Student: A phenylalanine on a helix of the tellurite resistance protein TerB sits amid the side chains of a 93-residue minibinder. Here is the target: MERLKRLAKGALSQSELEVIKRVFDLATTQSWFDDAEYSREGFAVALIDLFRCGIVNPTQLEKIALFWALSDFSQTMSSTQRAKLRSLYGGCEIEREVSC

And the starting binder: PPLPKLSDEEQARMSLSELVAIIEERMRARGELTPAGVRRLAGLAVLARLYDASRSIDTAGEYYLIYLERQRRRGADEVDQAEVDRLAERARR

This is the structural model for those sequences.
């Protein structure tokens, strides 16, 4: 919380910072989120930036933030991260299994 | 001039694609959209369209990875709107 408050430089209320904190915790606990490839501080700045673009609804911000991180990882992903994502999101194989 | 803030209730009723378009507009207006930022926003827009069709975060992520694999095979950097449309229609089912 204190790191988020510093990064926002007093531009956000406590309730706004709590929304951002919840979204940050949701995204950074995803199994595909990898600190070695993506800075937690950089992601926090991105969330504040999204909020300051006017995305303030918590449910919508959660979805946008997750997709923002996923889009960012997909552009810089290592082969290890791609394998993690494929194993997590390989659900399309249900149709392949049925058709065999 | 600063862009007006949408209300919480207005955002709750908007599609993710509409919200992403607002994000892109506002980031472009600041004049600081890097090539990496443009690519990030393009991926975000694809994910938002897939979510709007499927109403599922997991389905949107899954179809996005399929889309990326197909784009990688073609070597294209541009968004293939026809492929996104096909995937979104399948995701709607």
């Amino acid at each position: 919380m204190e790191r988020l408050k510093r990064l926002a430089k007093g531009a956000l209320s406590q309730s706004e910072l709590e929304v951002i904190k919840r979204v940050f915790d949701l995204a950074t606990t995803q199994s595909w989120f990898d600190d070695a490839e993506y800075s937690r501080e950089g992601f926090a700045v991105a969330l504040i930036d999204l909020f300051r673009c006017g995305i303030v609804n918590p449910t919508q911000l959660e979805k946008i933030a997750l997709f923002w991180a996923l889009s960012d990882f997909s552009q810089t992903m290592s082969s290890t991260q791609r394998a993690k994502l494929r194993s997590l999101y390989g659900g399309c194989e249900i149709e392949r299994e049925v058709s065999c | 001039p600063p862009l007006p803030k949408l209300s919480d209730e207005e955002q709750a009723r908007m599609s993710l694609s509409e919200l992403v378009a607002i994000i892109e507009e506002r980031m472009r207006a600041r004049g600081e959209l890097t090539p990496a930022g443009v690519r990030r926003l393009a991926g975000l827009a694809v994910l938002a369209r897939l979510y709007d069709a499927s109403r599922s975060i997991d389905t949107a992520g899954e179809y996005y990875l399929i889309y990326l694999e197909r784009q990688r095979r073609r070597g294209a950097d541009e968004v293939d709107q026809a492929e996104v449309d096909r995937l979104a229609e399948r995701a709607r089912r």

Tutor: That is TerB's Phe67, surrounded by binder residues including Leu16, Leu44 and Leu47. The structures and all effects on binding are computed predictions, not measurements. Every edit is to the binder, and each variant is compared with the current lead, initially the starting design.

Student: What does Arg40Lys do?

Tutor: Predicted binding is unchanged, so the start remains the lead. In helix 3, lysine reproduces arginine's salt bridge to target Asp72, its packing against Trp68 and its backbone hydrogen bond to Ser71. Either positive side chain seems to serve.

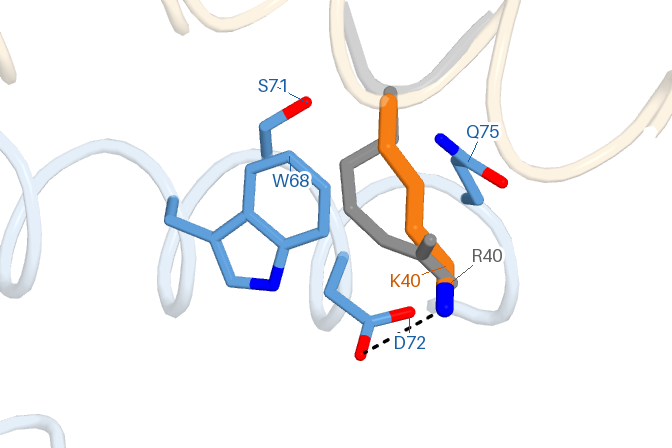
Arg40Lys beside target Trp68, Ser71 and Asp72, with the old side chain gray, the new one orange and target residues blue. In every panel, a dashed line is a polar contact in that particular model; some don't hold up in repeat predictions, and the text doesn't count them.

Student: And Leu44Phe + Leu47Phe?

Tutor: A large predicted loss, and the pair is dropped. Both helix 3 positions still meet target Phe67, but residue 44 loses Trp68. The binder shifts, and its Leu16 leaves target Ile64 and Phe67. The rings may be too bulky here, though neither can be blamed alone.

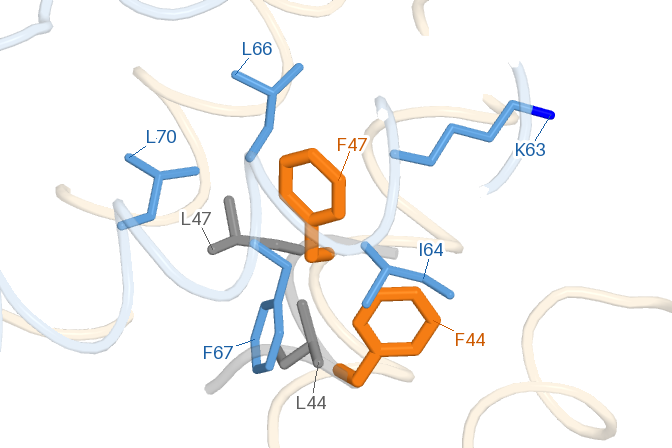
Leu44Phe + Leu47Phe near target Ile64, Phe67 and Leu70, with the old binder overlaid on the new pose.

Student: How about Gly61Ile + Glu62Ala?

Tutor: This brings a predicted gain and becomes the current lead. In helix 4, glycine hardly reaches the target, whereas isoleucine lies against its Phe67, Leu70 and Tyr89. Ala62 keeps glutamate's contact with target Tyr89 but gives up Cys92. Filling a hydrophobic gap is a plausible cause, although the edits are not tested separately.

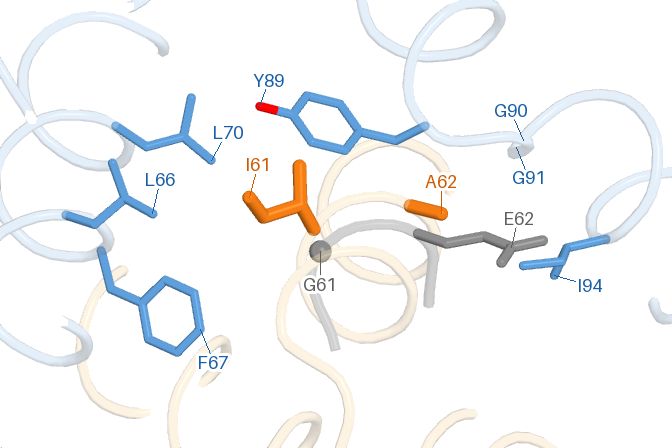
Gly61Ile + Glu62Ala with target Phe67, Leu70 and Tyr89.

Student: What about Ile57Arg + Ala62Ser, in the same helix?

Tutor: The prediction stays level, and neither is kept. Arg57 still touches target Phe67, trading Lys63 for Leu66. Ser62 adds a hydrogen bond to the backbone of target Tyr89, so an extra bond need not mean a better design.

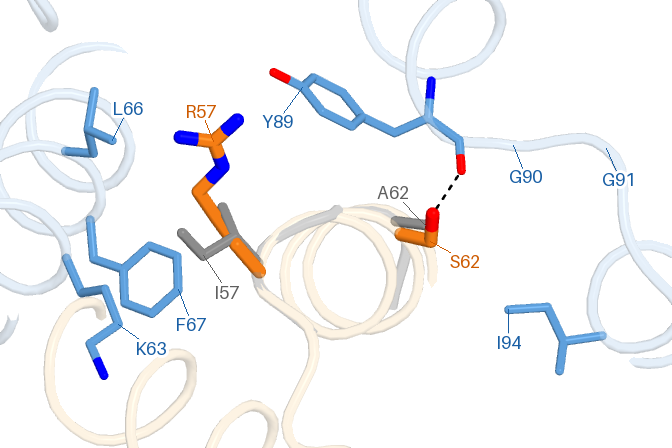
Ile57Arg + Ala62Ser with target Lys63, Leu66, Phe67 and Tyr89.

Student: What happens with Met27Tyr?

Tutor: A predicted gain makes it the current lead. Like methionine, this helix 2 tyrosine rests against target Cys53 and Trp68, but it also hydrogen bonds to Asp49. A ring with a polar tip probably suits this border between nonpolar and charged surface.

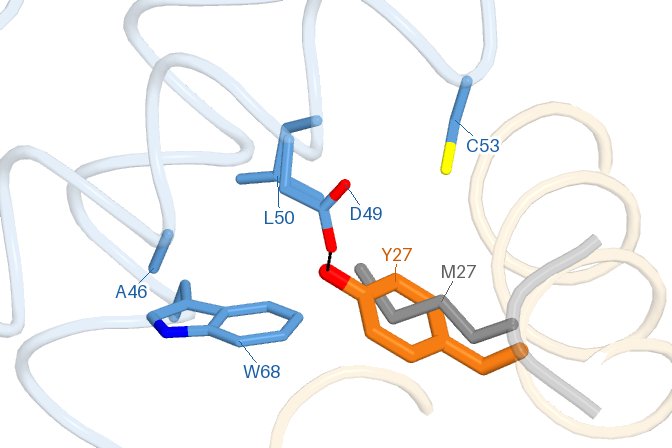
Met27Tyr among target Asp49, Cys53 and Trp68.

Student: And Asp8Glu?

Tutor: There is no real predicted change, so the lead stands. In helix 1, glutamate keeps the backbone hydrogen bond to target Asn57 and reaches Val56, but loses aspartate's side-chain bond to Asn57. Those differences may cancel.

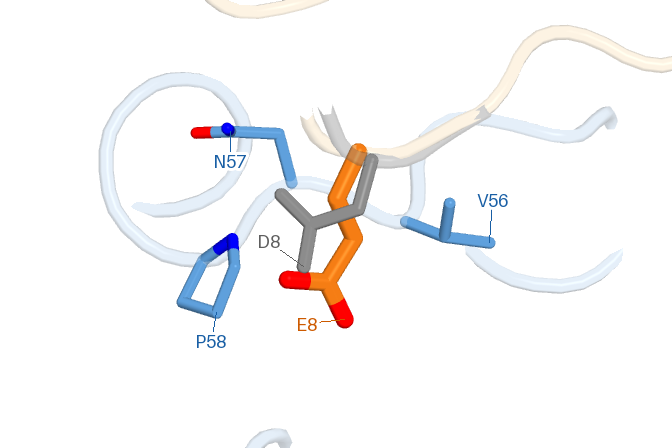
Asp8Glu next to target Val56, Asn57 and Pro58.

Student: How does Ala36Glu + Leu65Ala fare?

Tutor: It gives a predicted loss and is set aside. Glu36, in helix 3, retains the backbone bond to target Gln75 but brings negative charge near Asp72. Ala65, in helix 4, still touches target Leu85 and Arg86, with less side chain to bury. Repulsion, thinner packing or both could be responsible.

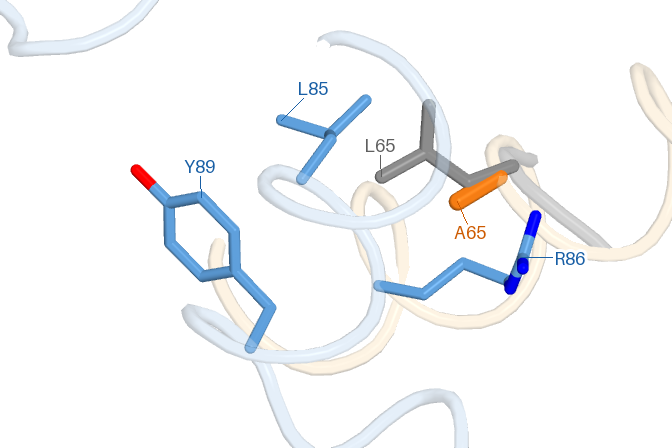
Leu65Ala facing target Leu85, Arg86 and Tyr89.

Student: What of Tyr51Leu + Ile66Lys?

Tutor: Modelled binding is about the same, and the lead stays. Leu51, in helix 3, holds on to target Phe67 but loses tyrosine's hydrogen bond and packing with Lys63. In helix 4, Lys66 abandons isoleucine's contacts with target Gly91, Ile94 and Glu95, and only grazes Glu93. The lost contacts appear dispensable.

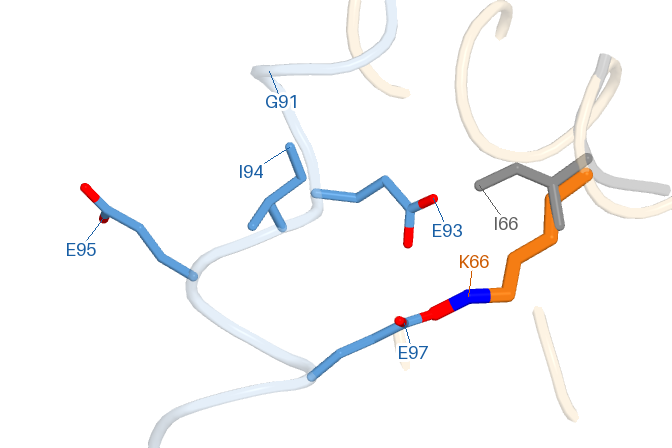
Ile66Lys near target Gly91, Glu93, Ile94 and Glu95.

Student: And Gly43Thr?

Tutor: Neither gain nor loss is predicted, so glycine stays in helix 3. Threonine makes fuller contact with target Ser71, but binder Arg40 loses its backbone bond to that serine, and Leu44 and Leu47 part from target Ile64 and Leu70, respectively. The added bulk seems to trade some contacts for others.

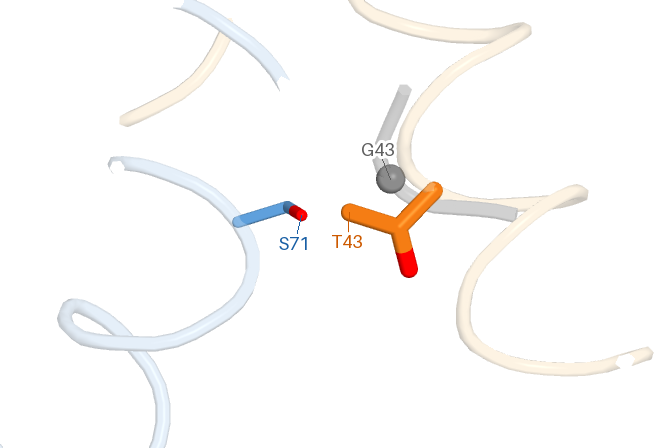
Gly43Thr opposite target Ser71.

Student: What does Asp8Ile + Glu32Leu give?

Tutor: A predicted gain, and both edits join the current lead. Ile8 lies against target Val56 and Asn57, keeping the backbone bond while losing the side-chain one. Loop residue 32 has no lasting target contact before or after. Glu8 also reaches Val56 without benefit, so the contacts don't settle the cause. Greater hydrophobicity or less negative charge might contribute.

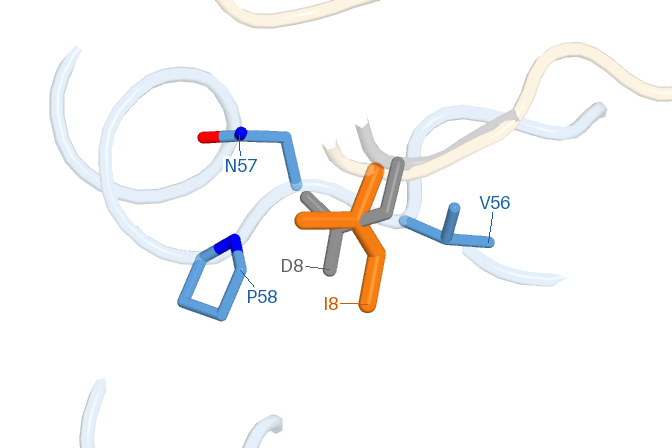
Asp8Ile alongside target Val56, Asn57 and Pro58.

Student: How about Leu41Glu?

Tutor: The result is a predicted loss, so leucine stays. Either residue only brushes target Trp68 from helix 3, and elsewhere binder Tyr64 loses packing against target Ser74. That explains little, though a charge may be costly beside this hydrophobic patch.

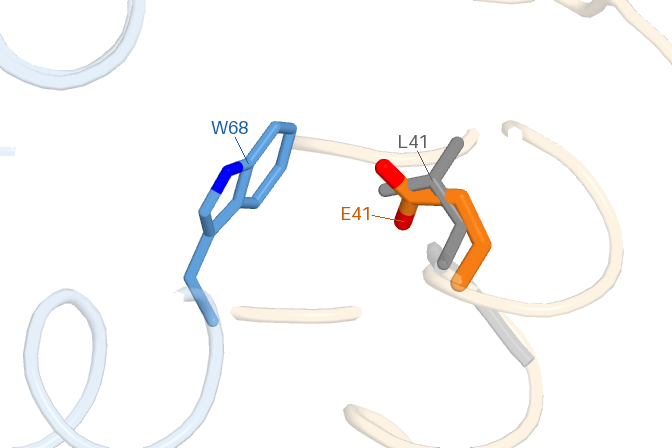
Leu41Glu beside target Trp68.

Student: And Arg26Tyr + Ile66Met?

Tutor: That pair shows a predicted loss and is not retained. Residue 26, in helix 2, still touches target Cys53, and residue 66 still touches Ile94. However, binder Tyr27 loses its hydrogen bond to target Asp49 and its contact with Cys53, while binder Arg30 loses its salt bridge to Asp49. Disturbing these neighbors may be the cost.

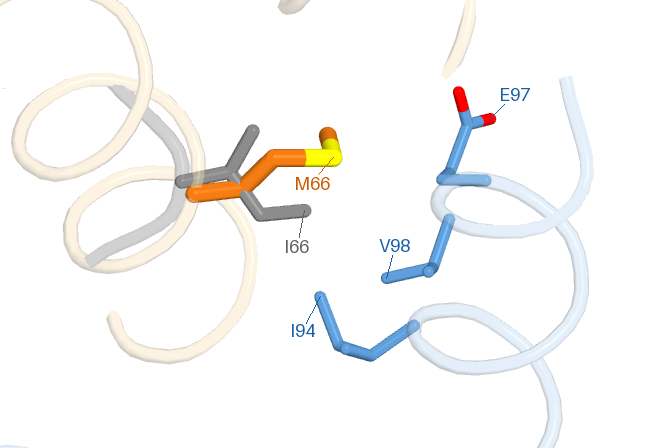
Ile66Met with target Ile94, Glu97 and Val98.

Student: What happens with Arg40Glu + Leu65Ala?

Tutor: The predicted loss is large, and the lead is unchanged. The salt bridge to target Asp72 gives way to neighboring negative charges, and residue 40 leaves Trp68. Ala65 again meets target Leu85 and Arg86. Charge reversal probably hurts, but the alanine's share cannot be separated.

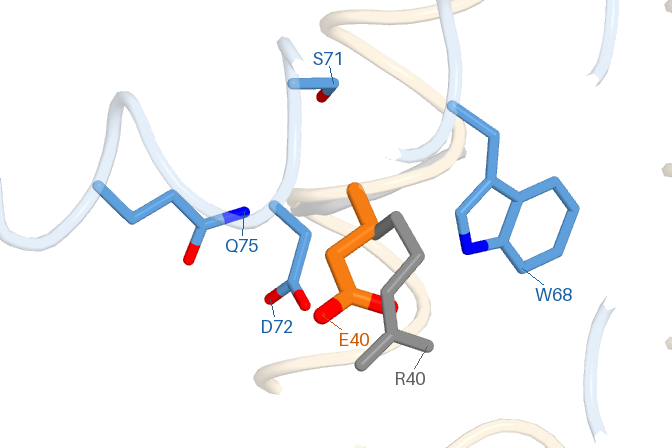
Arg40Glu near target Trp68, Ser71 and Asp72.

Student: What about Leu65Lys + Arg73Val?

Tutor: A large predicted loss rules this variant out. Lys65 keeps target Arg86 but moves from Leu85 to Tyr89. Position 73, also in helix 4, makes no consistent target contact either way. I suspect lysine's charge fits poorly where leucine packs, close to a target arginine, although valine could also weaken the helix.

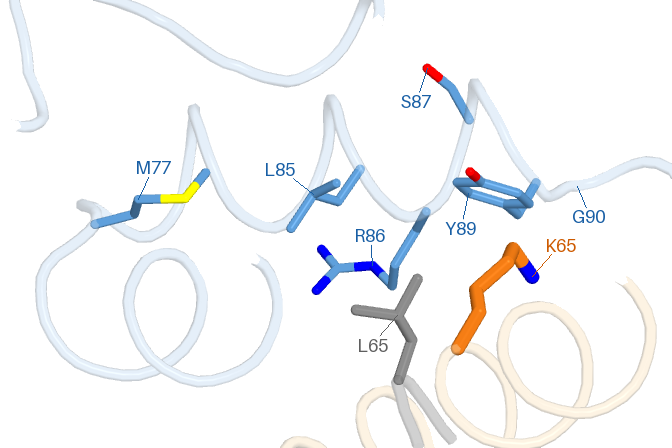
Leu65Lys among target Leu85, Arg86 and Tyr89.

Student: And Ala12His + Arg70Asn?

Tutor: Expected binding hardly moves, and neither is adopted. In helix 1, histidine skims target Asn57 and Gln60 just as alanine does. In helix 4, Asn70 loses only a glancing contact with target Glu97. Both positions look peripheral.

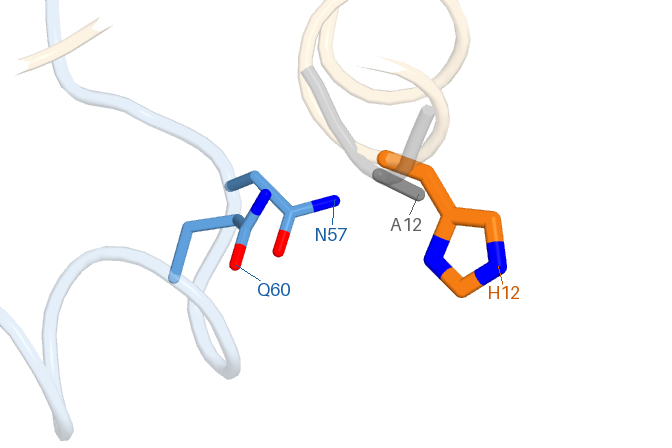
Ala12His near target Asn57 and Gln60.

Student: How does Arg40Lys + Ile66Val do?

Tutor: It is predicted to match the current lead, which stays. Lysine again preserves the salt bridge to target Asp72 and the contact with Trp68. Val66 keeps target Ile94 and adds Gly91 and Glu95, with no evident benefit to the pair.

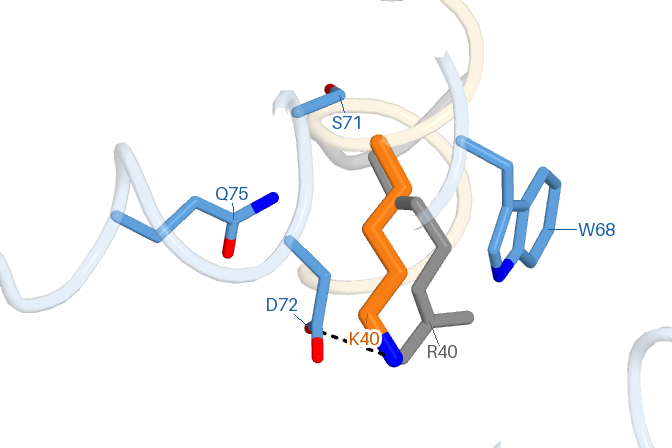
Arg40Lys with target Trp68, Ser71, Asp72 and Gln75.

Student: Which design is best overall?

Tutor: The one carrying Asp8Ile + Met27Tyr + Glu32Leu + Gly61Ile + Glu62Ala, with a large predicted gain over the start and a confidently modelled interface. Its sequence is: PPLPKLSIEEQARMSLSELVAIIEERYRARGLLTPAGVRRLAGLAVLARLYDASRSIDTAIAYYLIYLERQRRRGADEVDQAEVDRLAERARR

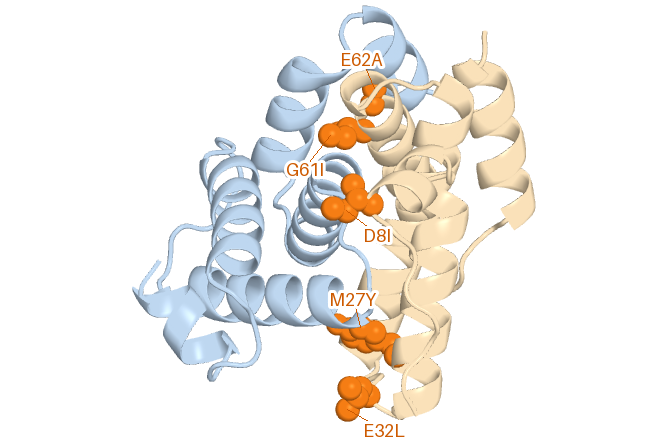
The final complex, with the target pale blue, the binder pale orange and side chains that differ from the start as orange spheres.

Student: So what does TerB want from a binder?

Tutor: The predictions favor aliphatic side chains over the target's Ile64, Phe67 and Leu70, supplied by binder Leu16, Leu44, Leu47 and Ile61, the last introduced together with Ala62. Around that core, they favor arginine or lysine at binder position 40 for target Asp72, tyrosine at 27 for target Asp49, and leucine at 65 against target Leu85. Binder Ile8 and Leu32 are favored as a pair, while positions 12, 43, 51, 57 and 70 seem to tolerate the edits tried.

They disfavor glutamate at binder position 41 and paired phenylalanines at 44 and 47. Judging from combined edits, they also argue against negative charge near target Asp72, a small or charged residue at binder position 65, and changes that disrupt the bonds to target Asp49.